Designing a minibinder against a GNAT family acetyltransferase

The target is an acetyltransferase of the GNAT family, and the sequence used here may represent one domain of the protein. The binding site lies mostly on loops, with neighbouring strands contributing aromatic and basic side chains.

Target sequence: MRKPKGNSVRIVRLSTSNDEAIRLLQEYYEAVCVVQRDTPEAIQGIIDDPFSAVWLAYLEEKAVGCVVLRKLASIPFAGECKRLYVQPAARGNGIANNLLEVQEDFARTKGLRWIYLDSYDDLKAAIALYLQRGYVSCARYNDNPQATVFLRKYIGSRS

Starting binder, 83 residues: DELYLEADMFEDADYVGEFLEYAQQQLTPRQKAQAAEALEEAARRDPSLFRGLSPRQRELLRELYEVARREGRDVSYAAFARQ

Predicted starting complex, target first:
């Protein structure tokens, strides 16, 4: 099989839920052992919310990664980064970083000032990427019982 | 309906102004009281965030504090009086 040359990564914001997104989310839930899983209706609700979104990353026309932004009701002008995932075979191509970049640009365009996330300390590669992108530690902001790490990033303009 | 607000979330003066407009339009009295407490601490940490508020935004801030005091919160407008 011929290896593709370089960075033909395409990132798409979903206008409707599809089987590719459901499959990747299922892989994420199993890989991270997520207890609180999204229903198909919850995913469509995120897609339909003008301040929220779901993205898929494609490599050679295959969906290989995803990320979700959900508007937070409890923190004005903030969104929550959720479900960042890249299939093992597609890692090392900068896809997770590209997904986070698109998410930040979208959030900024929607007037959000912060992106929050939770994680747990066994997810070392994801945490390292968040820190590299300028996320910093913050206090717990939700009731997710699995979370042991809480991070946030200011994405607004500083005066 | 509980908000999660911390004083260090206010990174610049434009954000403070936008937040005051949002609070007037979207928050309940109890949420406004939470907002007033967070803004009071933000002003203690960095008064310059409040120096450039428009007259309308200063009025919104005063109204927010009046709601908070009516809700039983011990907040002080003194942090803003110097500017």
């Amino acid at each position: 099989m011929r290896k593709p040359k370089g960075n033909s990564v395409r990132i798409v914001r979903l206008s409707t839920s599809n089987d590719e997104a459901i499959r990747l989310l299922q892989e994420y839930y199993e890989a991270v052992c997520v207890v609180q899983r999204d229903t198909p209706e919850a995913i469509q609700g995120i897609i339909d919310d003008p301040f929220s979104a779901v993205w898929l990353a494609y490599l050679e026309e295959k969906a290989v990664g995803c990320v979700v932004l959900r508007k937070l009701a409890s923190i004005p002008f903030a969104g929550e980064c959720k479900r960042l995932y890249v299939q093992p075979a597609a890692r090392g191509n900068g896809i997770a970083n590209n997904l986070l970049e698109v998410q930040e640009d979208f959030a900024r365009t929607k007037g959000l000032r912060w992106i929050y996330l939770d994680s747990y300390d066994d997810l070392k590669a994801a945490i390292a990427l968040y820190l590299q992108r300028g996320y910093v530690s913050c206090a717990r902001y939700n009731d997710n019982p699995q979370a042991t790490v809480f991070l946030r990033k200011y994405i607004g303009s500083r005066s | 309906d509980e908000l999660y607000l911390e004083a260090d979330m206010f990174e610049d003066a434009d954000y403070v102004g936008e937040f005051l407009e949002y609070a007037q339009q979207q928050l309940t009295p109890r949420q406004k009281a939470q907002a007033a407490e967070a803004l009071e601490e933000a002003a203690r940490r960095d008064p310059s965030l409040f120096r450039g508020l428009s007259p309308r935004q200063r009025e919104l801030l005063r109204e927010l504090y009046e709601v908070a005091r009516r809700e039983g919160r011990d907040v002080s407008y003194a942090a803003f009086a110097r500017q």

All structures and binding effects described here are computed predictions, and none is an experimental finding.

On the target, one loop presents Ser74, Ile75, Pro76 and Phe77, and another presents Ala139, Arg140 and Tyr141. The strands supply Trp114, Tyr116, Arg152 and Tyr154, with Arg113 in an adjoining loop.

The starting binder covers this surface with its N-terminal loop and first helix. In the loop, Leu3 and Tyr4 lie by target Ser74, while Met9 and Glu11 rest on target Trp114. From the helix, Tyr15, Phe19 and Tyr22 gather around target Pro76 and Phe77. Binder Asp8 forms a salt bridge with target Arg152, and binder Asp12 and Glu18 pair with target Arg113. Each design below changes the binder and is compared with the current lead, the best design so far, from which it is made.

Design 1. Tyr4→Phe is predicted to be neutral. In the binder's loop, Tyr4 makes a main-chain hydrogen bond with target Ser74, lies against Ile75, Arg140 and Tyr141, and hydrogen bonds to the backbone of Arg140. Phenylalanine, which lacks the hydroxyl, loses the interactions with Arg140 but keeps the rest. This suggests that the link to Arg140 adds little. The starting binder remains the current lead.

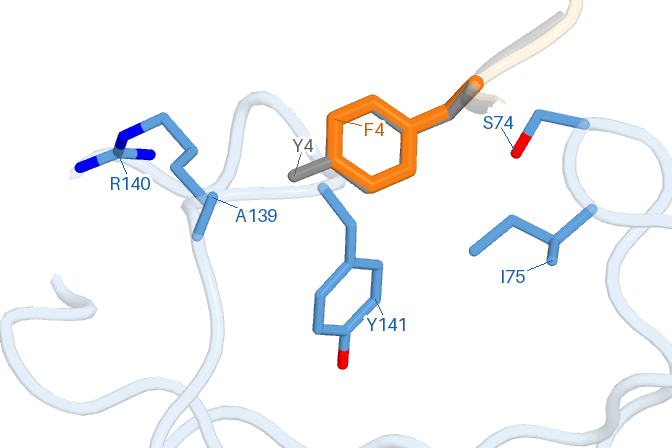
Tyr4→Phe near target Ser74, Ile75, Arg140 and Tyr141, with the old side chain in gray, the new one in orange and target residues in blue. Throughout, dashed lines are the polar contacts of just the one model drawn; only those that persist from model to model count as bonds in the text.

Design 2. Glu11→Met/Leu27→Phe is predicted to boost binding. Methionine at loop position 11 touches target Trp114 and Tyr154 as the glutamate does, but offers these rings an uncharged, polarizable side chain. At position 27, also in a loop, leucine has no consistent contact with the target, whereas the larger phenylalanine reaches Pro76. Either change could improve nonpolar packing, and their shares cannot be separated. Both are carried forward in what is now the current lead.

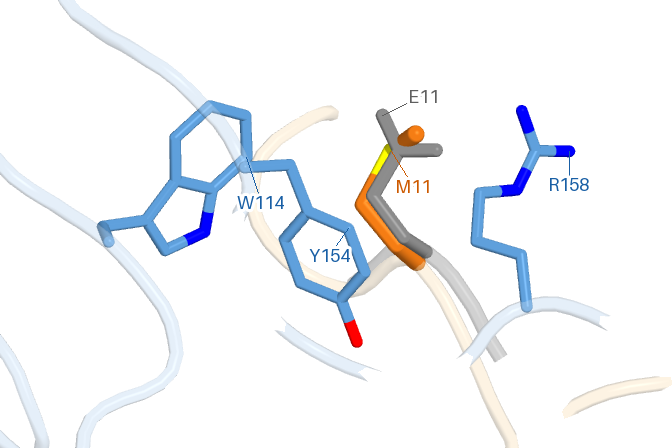
Glu11→Met beside target Trp114, Tyr154 and Arg158.

Design 3. Tyr22→Ile leaves predicted binding about the same. From the first helix, the tyrosine spans target Pro76 and Phe77, while the shorter isoleucine touches only Phe77. An aromatic ring therefore seems dispensable here, at least when a hydrophobic side chain still meets Phe77. The change is not kept.

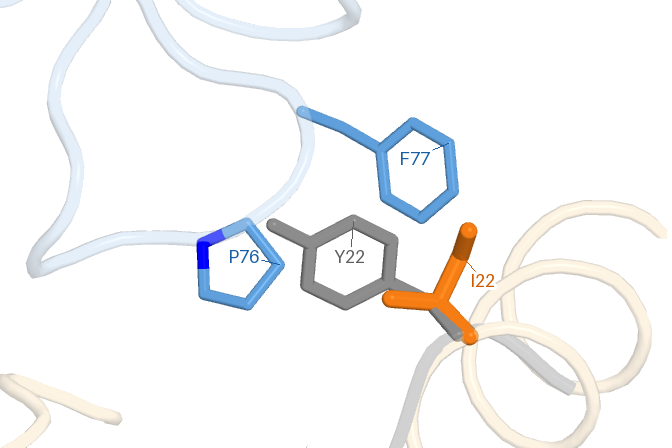
Tyr22→Ile with target Pro76 and Phe77.

Design 4. Met9→Ala/Met11→Tyr is level with the current lead by the score. Alanine retains the backbone hydrogen bond from position 9 to target Trp114 but gives up the packing against it. Tyrosine takes over the contacts of Met11 with target Trp114 and Tyr154. Elsewhere, binder Glu6 meets target Ala139, and binder Asp8 gains a backbone hydrogen bond to target Arg152. The hydrogen bonds from binder Asp12 to target Tyr154 and from binder Tyr15 to target Pro76 disappear. Gains and losses may cancel, and both methionines stay.

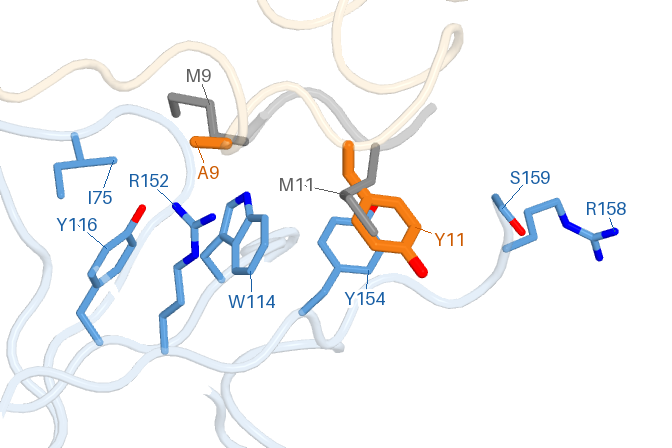
Met9→Ala/Met11→Tyr among target Ile75, Trp114, Tyr116, Arg152 and Tyr154.

Design 5. For Tyr4→Ile, the predicted effect is neutral. In the current lead, Tyr4 sits against target Ser74, Ile75 and Tyr141 and holds its main-chain hydrogen bond to Ser74. Isoleucine preserves all of this, and binder Leu3 and Leu5 settle against target Pro76. Together with the phenylalanine result, this implies that the backbone bond and some hydrophobic bulk are sufficient at position 4. The current lead keeps its tyrosine.

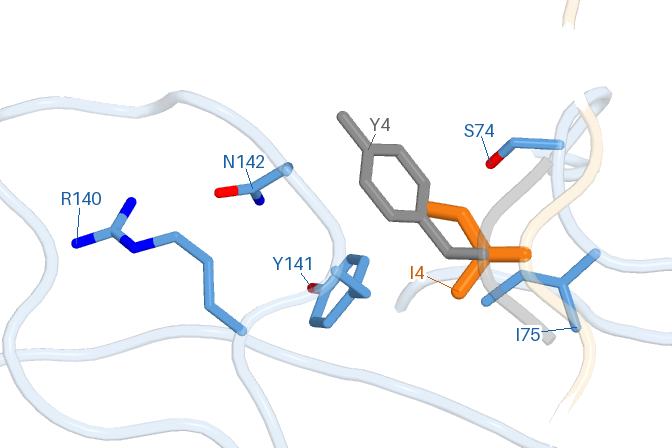
Tyr4→Ile next to target Ser74, Ile75, Arg140 and Tyr141.

Design 6. Tyr4→Met/Met11→Tyr/Glu18→Trp/Phe27→Val is predicted to be strongly deleterious. The binder can no longer be placed reliably on the target, so only the old contacts can guide an explanation. Tryptophan cannot replace the salt bridge from Glu18, in the first helix, to target Arg113, and valine may be too short to reach target Pro76 as Phe27 does. Positions 4 and 11 have tolerated substitution, which makes them less likely causes, but no single change can be blamed. The design is discarded.

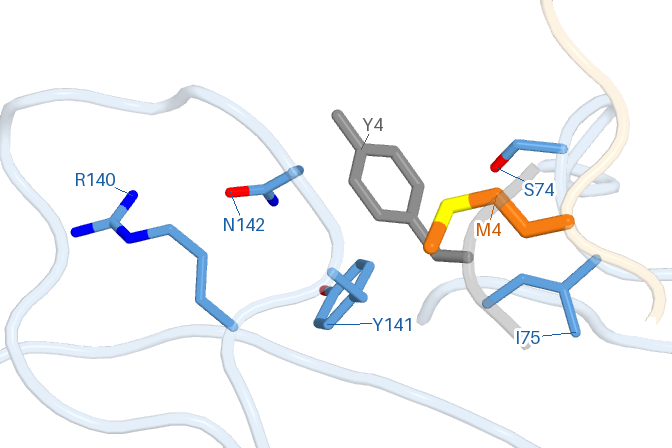
Tyr4→Met in the vicinity of target Ser74, Ile75 and Tyr141.

Design 7. Leu3→Phe is predicted to diminish binding sharply. The leucine, near the start of the binder's loop, rests against target Ser74, and so does the phenylalanine. The contacts thus do not explain the loss. A larger, rigid ring may fit poorly here, although that is conjecture. Leu3 stays.

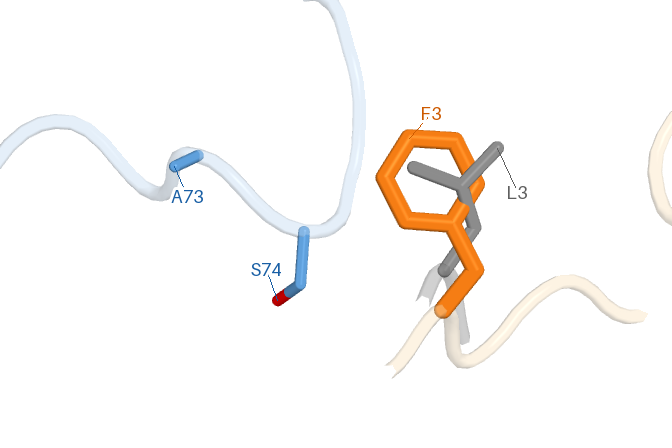
Leu3→Phe alongside target Ala73 and Ser74.

Design 8. Tyr4→Glu/Met11→Arg/Glu18→Ser/Asp46→Asn is far inferior by the score. No trustworthy bound arrangement emerges. The changes put charges where Tyr4 meets target Ile75 and Tyr141 and where Met11 meets target Trp114 and Tyr154. They also remove the Glu18 carboxylate that pairs with target Arg113. Any of these could be costly, while binder Asp46 lies in a loop with no lasting target contact and is a less obvious cause. None of the changes is adopted.

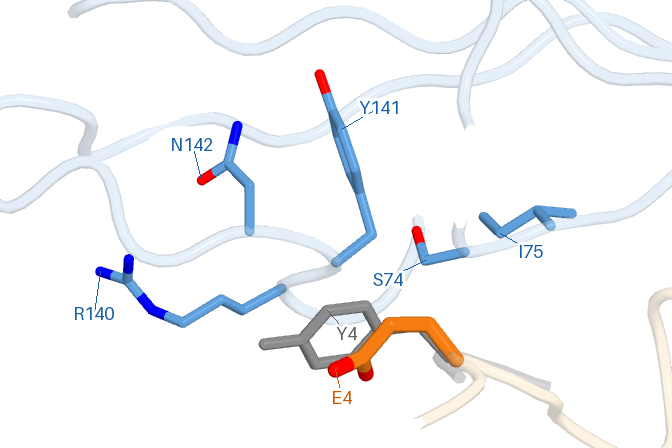
Tyr4→Glu with target Ser74, Ile75, Arg140 and Tyr141.

Design 9. With Tyr4→Leu/Met9→Leu/Asp12→Leu/Asp14→Met, predicted binding is greatly diminished. The position of the binder becomes too uncertain to assign new contacts. In the current lead, loop residue Asp12 pairs with target Arg113 and hydrogen bonds to target Tyr154, and a leucine side chain can do neither. Asp14, in the first helix, only grazes Arg113. Removing both acids near this arginine is a plausible cause, although the more conservative changes at positions 4 and 9 could also disturb packing. The current lead stands.

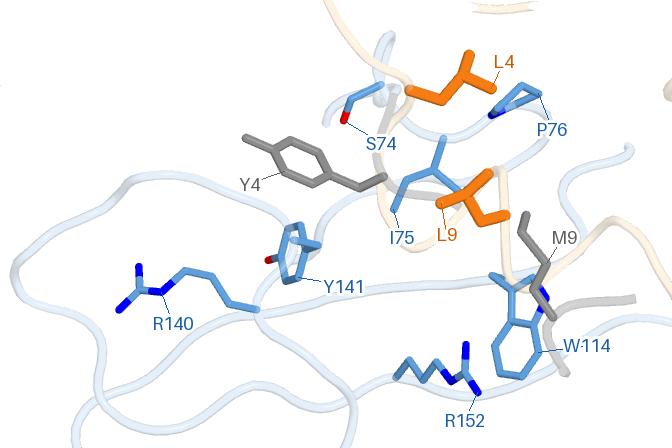
Tyr4→Leu/Met9→Leu, superimposed on the earlier design's pose, with target Ser74, Ile75, Trp114 and Tyr141.

Design 10. Tyr15→Glu is predicted to be deleterious. This helix tyrosine hydrogen bonds to the backbone of target Pro76 and nestles among Phe77, Arg113, Trp114 and Tyr154. Glutamate still touches Arg113 and Tyr154, and hydrogen bonds to the latter, but loses the other contacts. Binder Asp12 also lets go of target Arg113 and Tyr154, while binder Met9 picks up target Ile75. The likely cost is lost ring packing, perhaps compounded by the new acid competing with Asp12 for its partners. The change is dropped.

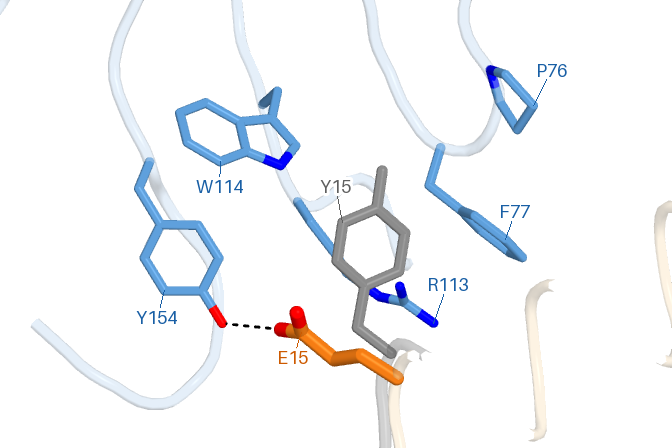
Tyr15→Glu amid target Pro76, Phe77, Arg113, Trp114 and Tyr154.

Design 11. Glu2→Met/Glu18→Trp is markedly inferior to the current lead by the score. The modelled complex is unreliable, leaving the new contacts unknown. Glu2, in the binder's loop, only brushes target Ser74, so suspicion falls mainly on exchanging the Glu18 salt bridge to target Arg113 for a bulky neutral ring. That reading agrees with designs 6 and 8, although none of these isolates position 18. Both glutamates are retained.

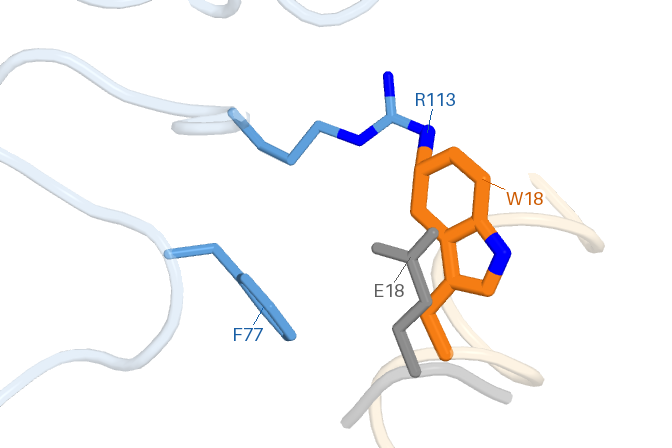
Glu18→Trp beside target Phe77 and Arg113.

Design 12. Phe19→Val is predicted to be beneficial. Both side chains contact target Pro76 from the first helix, and the differences appear elsewhere. Binder Leu5 now lies against Pro76, and binder Asp12 gains packing with target Tyr154 while losing its salt bridge to Arg113. In this sequence, the smaller residue may let the binder's loop settle more favorably. The result also suggests that the Asp12 salt bridge is not indispensable. This design becomes the current lead.

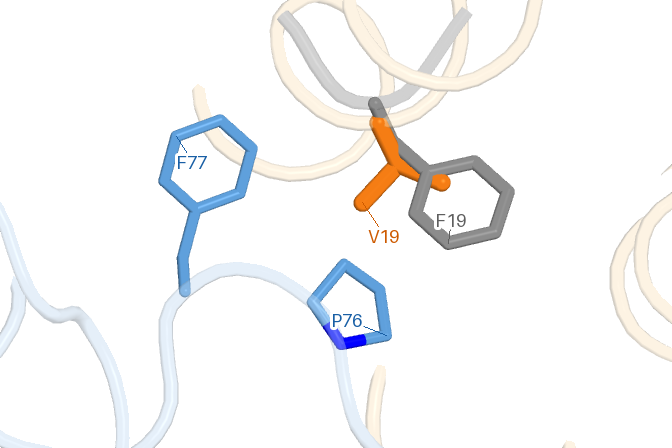
Phe19→Val with target Pro76 and Phe77.

Design 13. Glu6→Pro/Tyr15→Phe/Val19→Phe/Ala79→Glu is superior by the score. Phe15 stays against target Phe77 and Arg113 but gives up the tyrosine's contact with Trp114 and its hydrogen bond to Pro76. The restored Phe19 reaches target Phe77 as well as Pro76. Position 6 trades a glancing contact with target Ala139 for equally faint ones with Tyr116 and Arg152, and position 79, in the fourth helix, has no persistent target contact before or after. Binder Leu3 gains target Pro76, binder Tyr4 loses its packing with target Ser74, and binder Asp12 recovers its salt bridge to target Arg113 in place of packing with Tyr154. Proline may stiffen the loop while the phenylalanines enclose Phe77, but no change can be credited alone, and the best residue at 19 may depend on its neighbours. All four pass into the current lead.

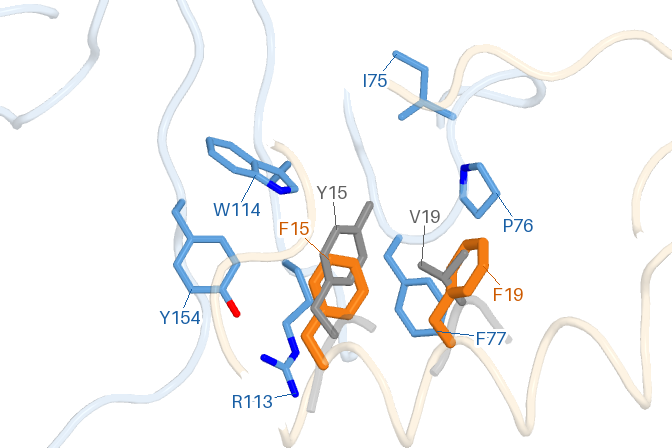
Tyr15→Phe/Val19→Phe near target Pro76, Phe77, Arg113, Trp114 and Tyr154.

Design 14. Asp8→Trp/Met9→Tyr/Phe15→Met/Glu18→Val is predicted to diminish binding severely. The binder has no dependable placement. Losing Asp8 and Glu18 removes their salt bridges to target Arg152 and Arg113, respectively. At the same time, the side chain facing target Trp114 grows bulkier at position 9, and position 15 loses the ring that meets target Phe77. The damage could come from lost charge pairing, altered packing or both. The changes are rejected.

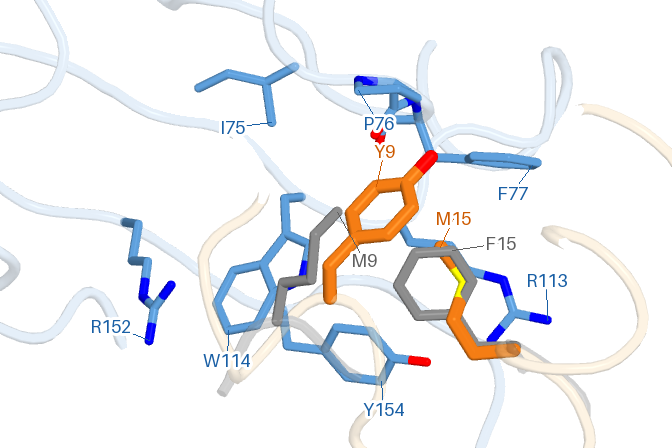
Met9→Tyr/Phe15→Met, overlaid on the earlier design's pose, with target Phe77, Arg113, Trp114 and Arg152.

Design 15. Glu2→His makes no appreciable difference to predicted binding. Histidine, like glutamate, merely skims target Ser74, as might be expected at the edge of an interface. Binder Phe15 gains a contact with target Tyr154, without evident benefit. The current lead is unchanged.

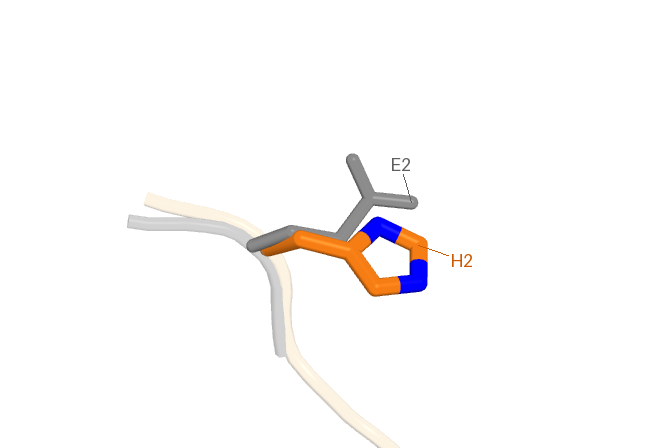
Glu2→His, with no target residue near enough to be drawn.

The best design overall is design 13, which is far superior to the starting binder by the score and has a confidently predicted interface. Its net changes are Glu6→Pro/Glu11→Met/Tyr15→Phe/Leu27→Phe/Ala79→Glu, since position 19 has returned to phenylalanine.

Final binder: DELYLPADMFMDADFVGEFLEYAQQQFTPRQKAQAAEALEEAARRDPSLFRGLSPRQRELLRELYEVARREGRDVSYAEFARQ

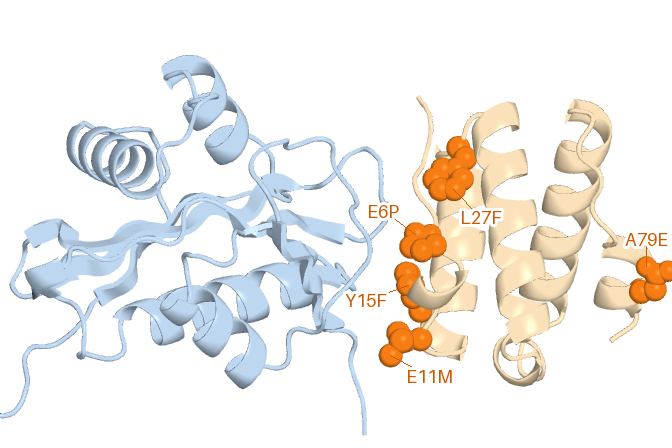
The whole final complex, with the target in pale blue, the binder in pale orange and side chains that differ from the start as orange spheres.

The predictions favor a binder that surrounds target Pro76 and Phe77 with hydrophobic side chains, here Leu3, Leu5, Phe15, Phe19, Tyr22 and Phe27. Binder position 15 does well with an aromatic ring, position 19 can take valine or phenylalanine depending on context, and position 22 tolerates isoleucine. Along the binder's loop, backbone hydrogen bonds tie position 4 to target Ser74 and position 9 to target Trp114. Tyrosine, phenylalanine and isoleucine all serve at 4. Methionines at 9 and 11 suit the aromatic surface of target Trp114 and Tyr154, although alanine and tyrosine together do about as well.

Around this packing, the predictions favor acids at binder positions 8, 12 and 18, facing target Arg152 and Arg113. Every design that replaces one of them loses its reliable placement, though always with other changes present. The changes to avoid are phenylalanine at position 3, glutamate at position 15, and combinations that strip away these acidic partners of the target's arginines.